Engineer: The target is a bacterial ribosomal subunit interface protein: MQMQINSDRNIGIDEARQAVITDSVESALGRFSEGITLLEVHLSDQNSDKKGGHDDIRCLLEARLEGHQPIAVAHRAADVDLAVEGATVRLIKLIKHSRERLREQQSQRTDPDPSAPEPEDES

The starting minibinder is: NEEEEEDEEKRREEYELLRDSFEAMLERAVERLGKKGYSEEAIAKIALKYTEDYFKGSDFYPEFKKNFRKIVKKEFKKYKKKQ

Backbone model:
């Protein structure tokens, strides 16, 4: 899995901070990163869209899945770390939900070879 | 009873997760396709196809599809203001 971090210029994320964010997200995803080819992290300051607003950082995660269109989640929080953590939790929930739905569809079809499991087909 | 309340809470959490993801996916689609010069109408058609793999068959998809054009219009306005 590759990760790309994009931020509004007002947020100012240096290389050291990007490495910390990358490590935190990869660690939290763990095995749920399987099947993700690219994870885009988009950080925005909602105050730049609303003058006089509060410290509202928004993190959008867009995950490119091999063989599928990208999925996305977003979360707003008081700072970058909280926004990233919240969006990561939401992404994990979405991945779990998508895998459960695909398994339900497969269980409704008869497996033609019950003695040999098929190769993993992760989305 | 408690079992029914837990099922309703899980269903509401699922609804909110899927609704928010549907909107986020549309936001990303509008930005990508807007950069390529697609019109709002063309974006709406393409983005609907992009979401089908994840949402068609869900109990909530009829509602998401009903509101789909409003979301695309809102995101397209936001995209244009950034230009």
């Amino acid at each position: 899995m590759q990760m790309q971090i994009n931020s509004d210029r007002n947020i100012g994320i240096d290389e050291a901070r990007q490495a910390v964010i990358t490590d935190s997200v990869e660690s939290a995803l763990g095995r749920f990163s399987e099947g993700i080819t690219l994870l885009e992290v988009h950080l925005s300051d909602q105050n730049s869209d609303k003058k006089g607003g509060h410290d509202d950082i928004r993190c959008l995660l867009e995950a490119r899945l091999e063989g599928h269109q990208p999925i996305a989640v977003a979360h707003r929080a008081a700072d970058v770390d909280l926004a990233v953590e919240g969006a990561t939790v939401r992404l994990i929930k979405l991945i779990k939900h998508s895998r459960e739905r695909l398994r339900e569809q497969q269980s409704q079809r008869t497996d033609p070879d019950p003695s040999a499991p098929e190769p993993e087909d992760e989305s | 009873n408690e079992e029914e309340e837990e099922d309703e809470e899980k269903r509401r959490e699922e609804y909110e997760l899927l609704r928010d993801s549907f909107e986020a996916m549309l936001e990303r689609a509008v930005e990508r396709l807007g950069k390529k010069g697609y019109s709002e109408e063309a974006i709406a058609k393409i983005a609907l196809k992009y979401t089908e793999d994840y949402f068609k068959g869900s109990d909530f998809y009829p509602e998401f599809k009903k509101n789909f054009r409003k979301i695309v219009k809102k995101e397209f306005k936001k995209y244009k203001k950034k230009q």

Analyst: All structures and outcomes here are computed predictions of the interface, untested by experiment.

Engineer: The first replacement is R28Y. Binder R28 forms salt bridges with target E40 and E62 and lies against H42 and L60. What happens?

Analyst: The predicted effect is strongly negative, so the start remains the reference. No reliable binding arrangement emerges, plausibly because tyrosine offers no positive charge to the two glutamates.

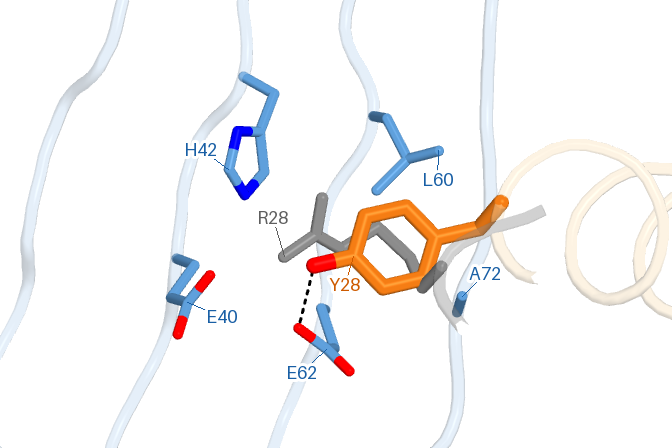
R28Y is shown with the old side chain in gray, the new one in orange, and target E40, H42, L60 and E62 in blue. The close-ups each come from a single predicted structure, whose polar contacts are dashed; the text counts only contacts that most of the models share.

Engineer: What about D20N? Binder D20 makes a salt bridge with target R90.

Analyst: Its predicted effect is positive, and this design becomes the reference. N20 rests against target R90 and hydrogen bonds to the backbone of A74. An amide may suit this strand better than a charged group does.

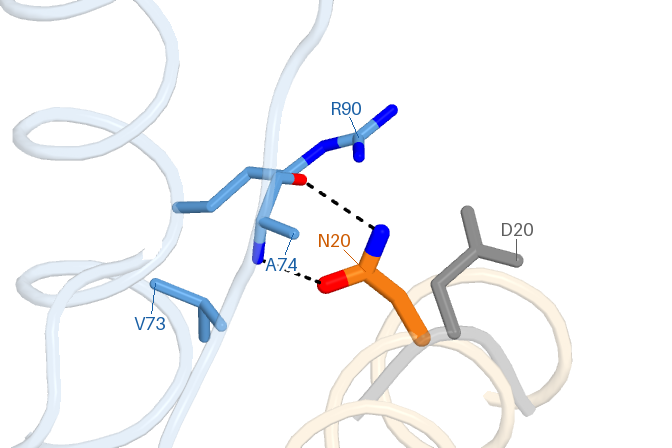
D20N is shown with target V73, A74 and R90.

Engineer: Binder Y50 leans on target Q69. How does Y50E fare?

Analyst: The prediction is neutral, and Y50 stays. E50 makes a backbone hydrogen bond with target Q69, so the ring seems dispensable. Binder R28 gains a hydrogen bond to target H42, while binder R32 loses its bridge to target E62.

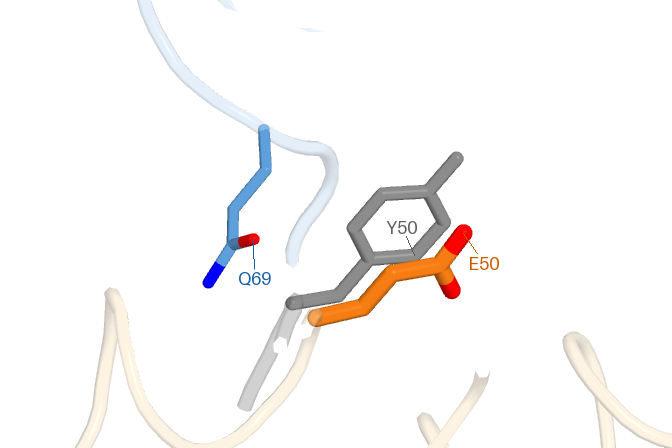
Y50E appears beside target Q69.

Engineer: What if E2L, A29I and Y54F come together? Of the old residues, only Y54 steadily touches the target, at I71 and L94.

Analyst: They have a positive predicted effect, and all three join N20 in the reference. F54 keeps those contacts, adds target S98 and makes a backbone hydrogen bond with R101. A ring without the hydroxyl may fit this largely nonpolar patch better, but no single replacement can take the credit. L2 and I29 have no steady target contacts.

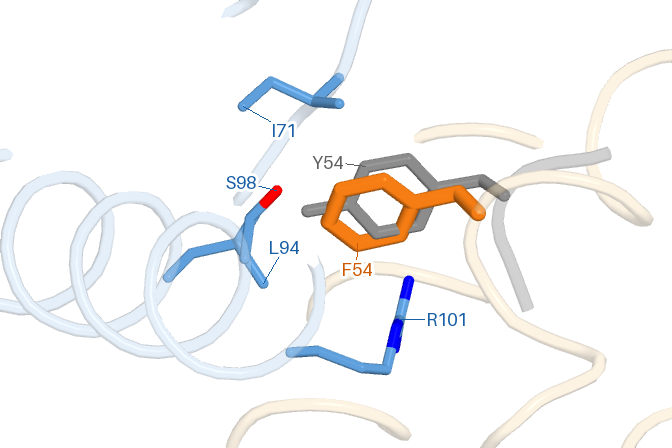
Y54F is shown with target I71, L94, S98 and R101.

Engineer: And D53E, where the binder's aspartate has no lasting target contact?

Analyst: The predicted effect is neutral, so it is not kept. E53 only grazes target H68, probably too lightly to matter.

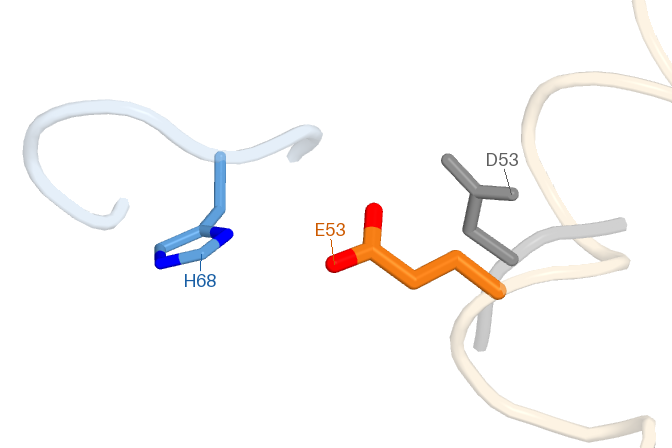
D53E appears with target H68.

Engineer: Consider L17Y, E27Q and D53L. Binder L17 sits against target R90, K93 and L94. Binder E27 pairs with target R58 and touches L60, while binder D53 has no steady partner.

Analyst: This design is strongly negative in the prediction and is dropped. It has no dependable placement on the target. Tyrosine may crowd the target helix, and glutamine cannot keep the salt bridge, but the causes cannot be separated.

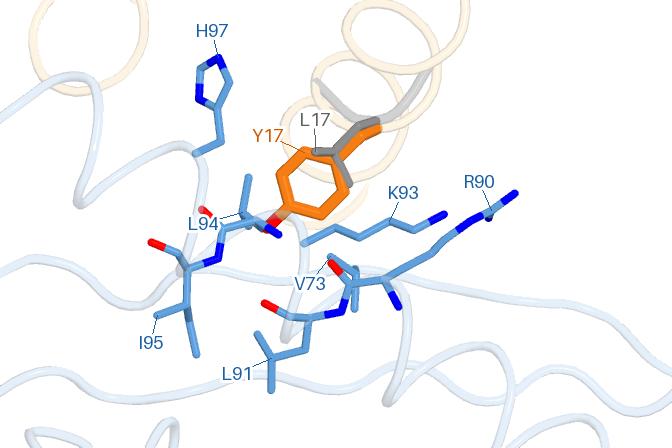
L17Y, overlaid on the earlier design's pose, is shown with target R90, K93, L94 and H97.

Engineer: How about L17T, Y50L and F54L? On the target, these binder residues touch the R90, K93 and L94 patch, Q69, and the I71, L94 and S98 patch, respectively.

Analyst: Their predicted effect is neutral, and the reference stands. T17 retains target K93 and L94, L50 retains target Q69, and L54 keeps only target S98. Smaller side chains seem tolerated in this combination, despite the lost packing.

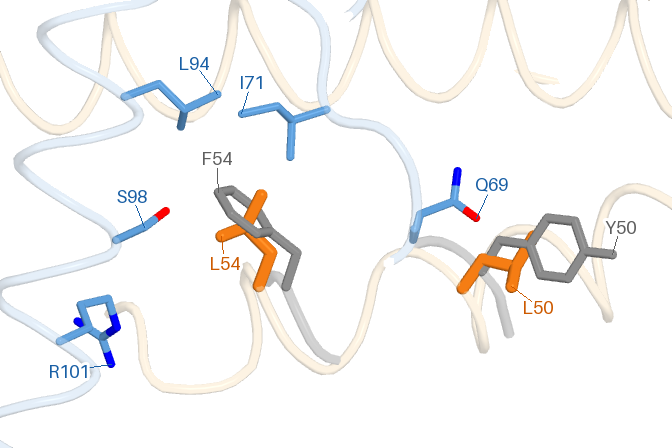
F54L and Y50L are shown with target Q69, I71, L94 and S98.

Engineer: Take A24L, E27R and R32E. Binder A24 nestles against target L60, A72 and V73, while binder E27 and R32 pair with target R58 and E62, respectively.

Analyst: A large negative effect is predicted, so none is kept. R27 puts a positive charge near target R58, and E32 loses contact. L24 also reaches target A74, while binder N20 loses its hydrogen bond there. Mismatched charges and crowding could both contribute, outweighing new contacts with target Q69 and P70.

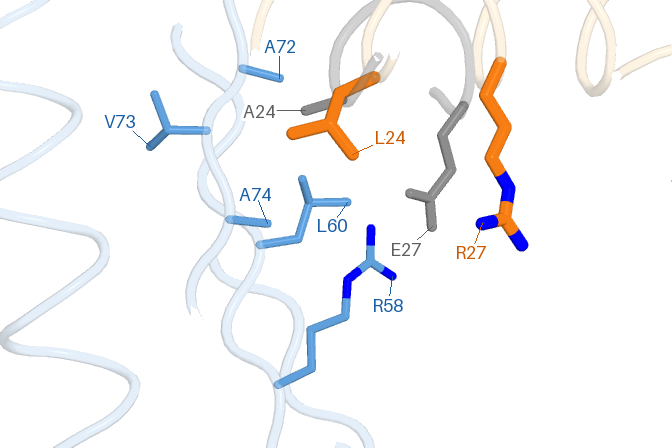
A24L and E27R are shown with target R58, L60, A72, V73 and A74.

Engineer: Binder N20 bonds to the backbone of target A74 and rests on R90. What does N20S do?

Analyst: Its predicted effect is negative, so N20 stays. Serine keeps the backbone bond and also hydrogen bonds to target R90, so the contacts do not readily explain the decline. Perhaps asparagine's packing matters.

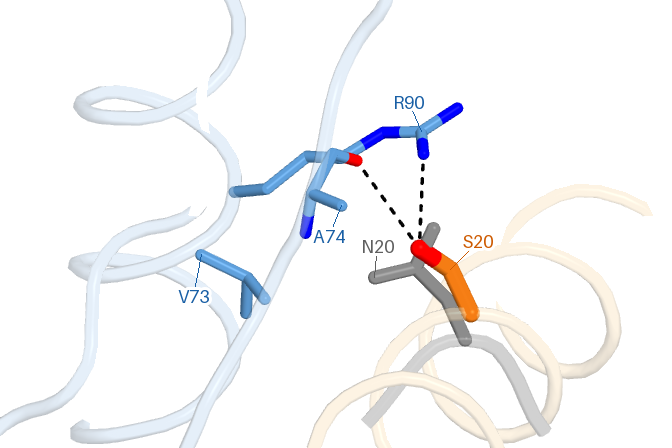
N20S appears with target V73, A74 and R90.

Engineer: N20D, I29A and F54Y restore starting residues. Binder N20 meets target A74 and R90, binder I29 has no steady partner, and binder F54 meets target I71, L94, S98 and R101. What follows?

Analyst: The prediction is negative, and the reference holds. D20 trades its backbone bond for the salt bridge with target R90, and Y54 shifts toward target L65 and Q69. This agrees with the earlier gains without isolating any replacement.

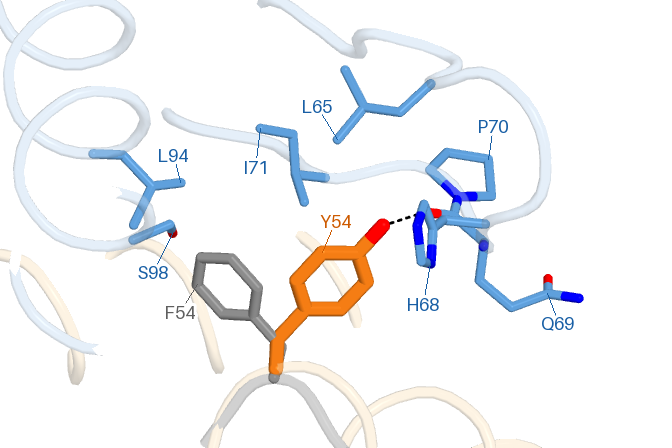
F54Y is shown with target L65, Q69, I71, L94 and S98.

Engineer: What about G57P, at a binder loop position with no steady target contact?

Analyst: It comes out neutral in the prediction and is not adopted. Proline touches target R101, apparently adding little.

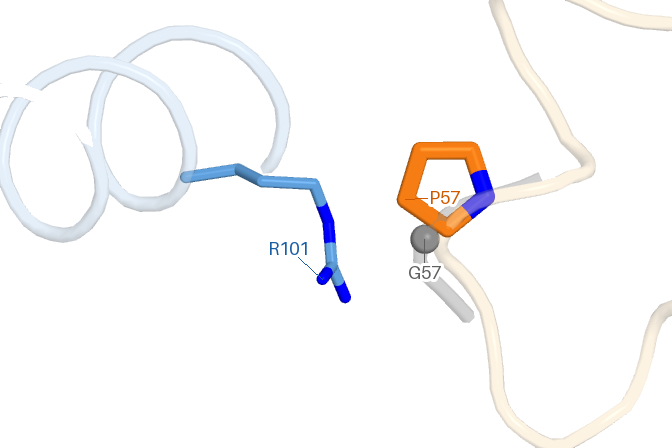
G57P appears beside target R101.

Engineer: Now S21I, M25I and F54V. Binder S21 hydrogen bonds to the backbone of target A72 and touches L94. Binder M25 covers target I71 and A72, and binder F54 spans target I71, L94 and S98.

Analyst: The predicted effect is strongly negative, and the design is set aside. The binder sits differently, with I21 on target A28 and V89, I25 on target E85, and V54 on target G86 and V89. Losing serine's hydroxyl and adding side chains that branch near the backbone may spoil the original fit.

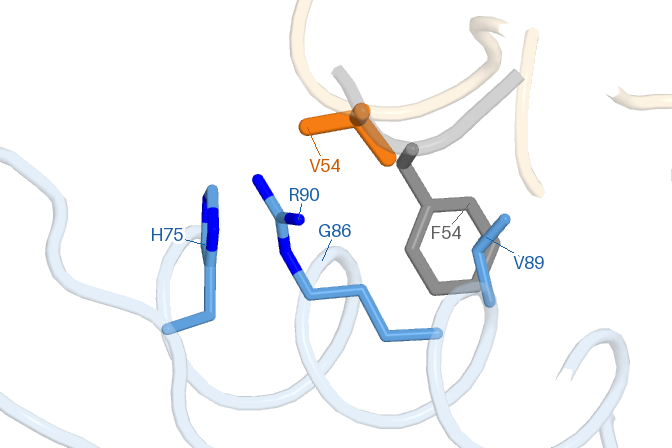
F54V, with the old binder overlaid on the new pose, is shown with target H75, G86, V89 and R90.

Engineer: Binder K81, in the third helix, has no regular target contact. How does K81A do?

Analyst: A neutral effect is predicted, leaving the reference unchanged. Alanine makes no steady contact either, as expected away from the interface.

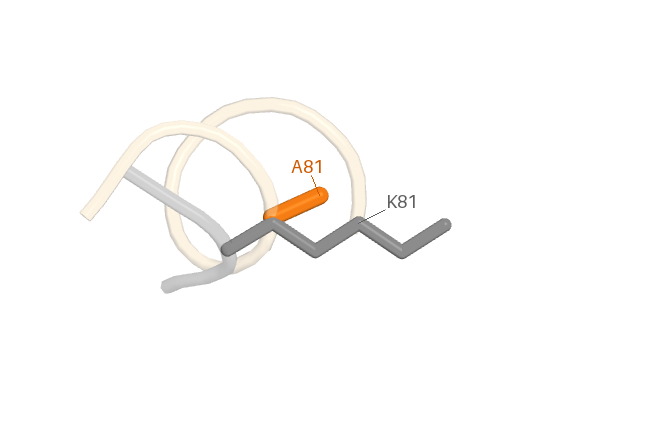
K81A is shown with no target residue close enough to draw.

Engineer: And E14S, N20W and R32K? Binder E14 hydrogen bonds to target H97, binder N20 bonds to target A74, and binder R32 pairs with target E62.

Analyst: Together they are strongly negative in the prediction, and none carries forward. S14 loses contact, and W20 touches target R90 without the backbone bond. K32 keeps its salt bridge but lies near the positive target R64. Lost hydrogen bonds and repulsion may share the blame.

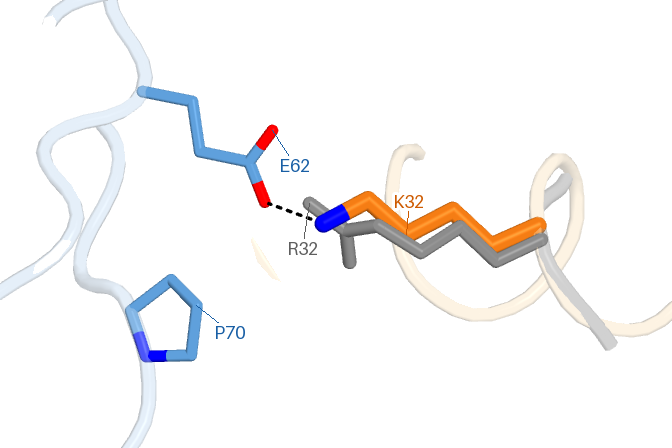
R32K appears with target E62 and P70.

Engineer: What does R28W do, where the binder's arginine meets target E40, H42, L60 and E62?

Analyst: It has a large negative predicted effect, so R28 stays. Tryptophan lies against target E62 and P70, and binder R32 gains a bridge to target E40. As with tyrosine, an aromatic ring seems a poor substitute for the charge.

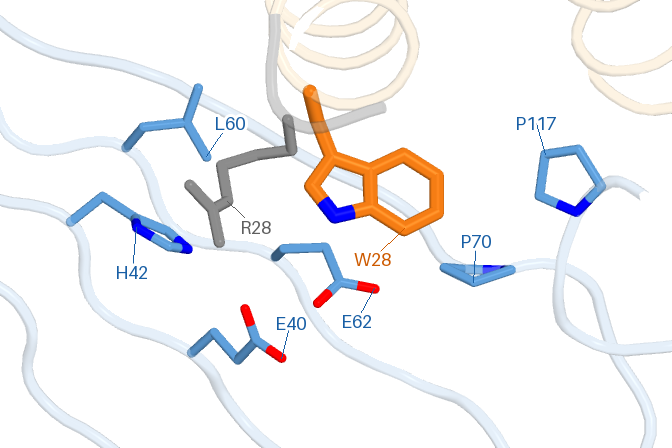
R28W is shown with target E40, H42, L60, E62 and P70.

Engineer: How about K80L? Binder K80 has no steady target partner.

Analyst: The predicted effect is neutral, and it is not kept. Leucine also stays clear of the target, which probably explains this.

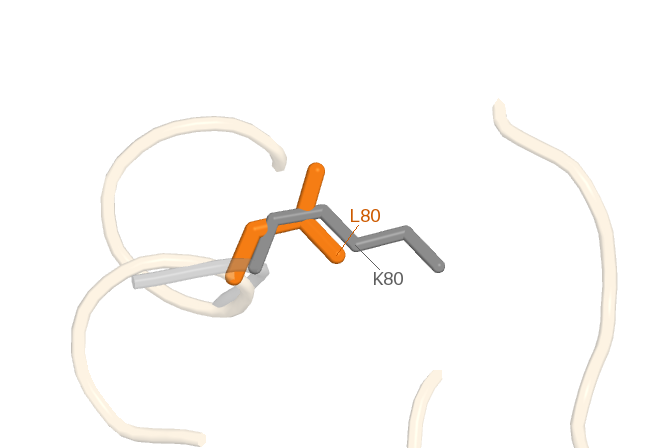
K80L is shown without any target residue near enough to include.

Engineer: Binder F55 just brushes target R101. What about F55H?

Analyst: That is neutral in the prediction, so F55 remains. Histidine loses the faint contact, which apparently contributes little.

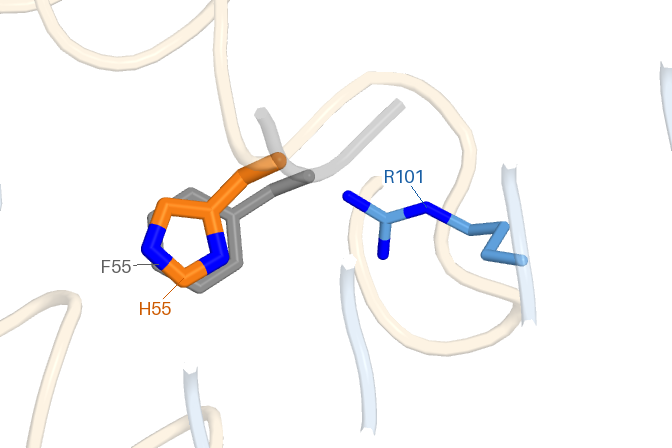
F55H appears with target R101.

Engineer: Which design is best overall?

Analyst: The reference carrying E2L, D20N, A29I and Y54F. Its predicted effect relative to the start is strongly positive, and its interface is modelled with confidence. Its sequence is: NLEEEEDEEKRREEYELLRNSFEAMLERIVERLGKKGYSEEAIAKIALKYTEDFFKGSDFYPEFKKNFRKIVKKEFKKYKKKQ

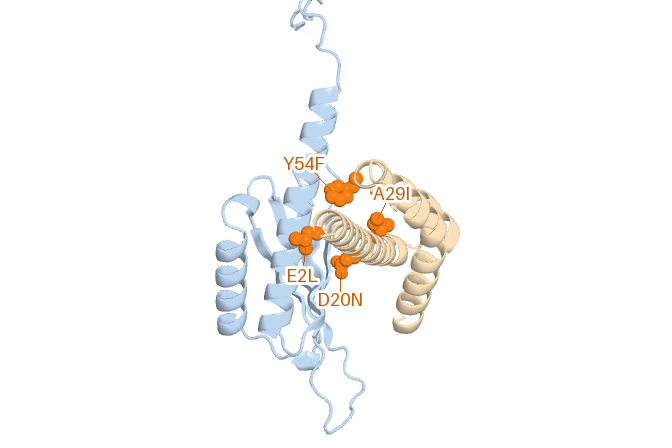
The final complex is shown with the target in pale blue, the binder in pale orange, and side chains that differ from the start as orange spheres.

Engineer: What does this target want from a binder?

Analyst: The predictions favor a helix that complements the charges on the target's strands: binder R28 facing target E40 and E62, binder R32 facing target E62, and binder E27 facing target R58. Binder N20 and S21 supply small polar side chains for the target backbone at A74 and A72. Single replacements best support R28 and N20.

Nonpolar packing comes from binder L17, A24, M25 and F54 around target I71, A72 and L94, while binder E14 and L18 meet target H97. Binder positions 50, 53, 55, 57, 80 and 81 tolerate the single replacements tried.

The predictions disfavor aromatic residues at binder position 28, and serine or aspartate at 20. Combined replacements also caution, less conclusively, against reversed charges at 27 and 32, added bulk at 17, 20 and 24, and branching near the backbone at 21, 25 and 54.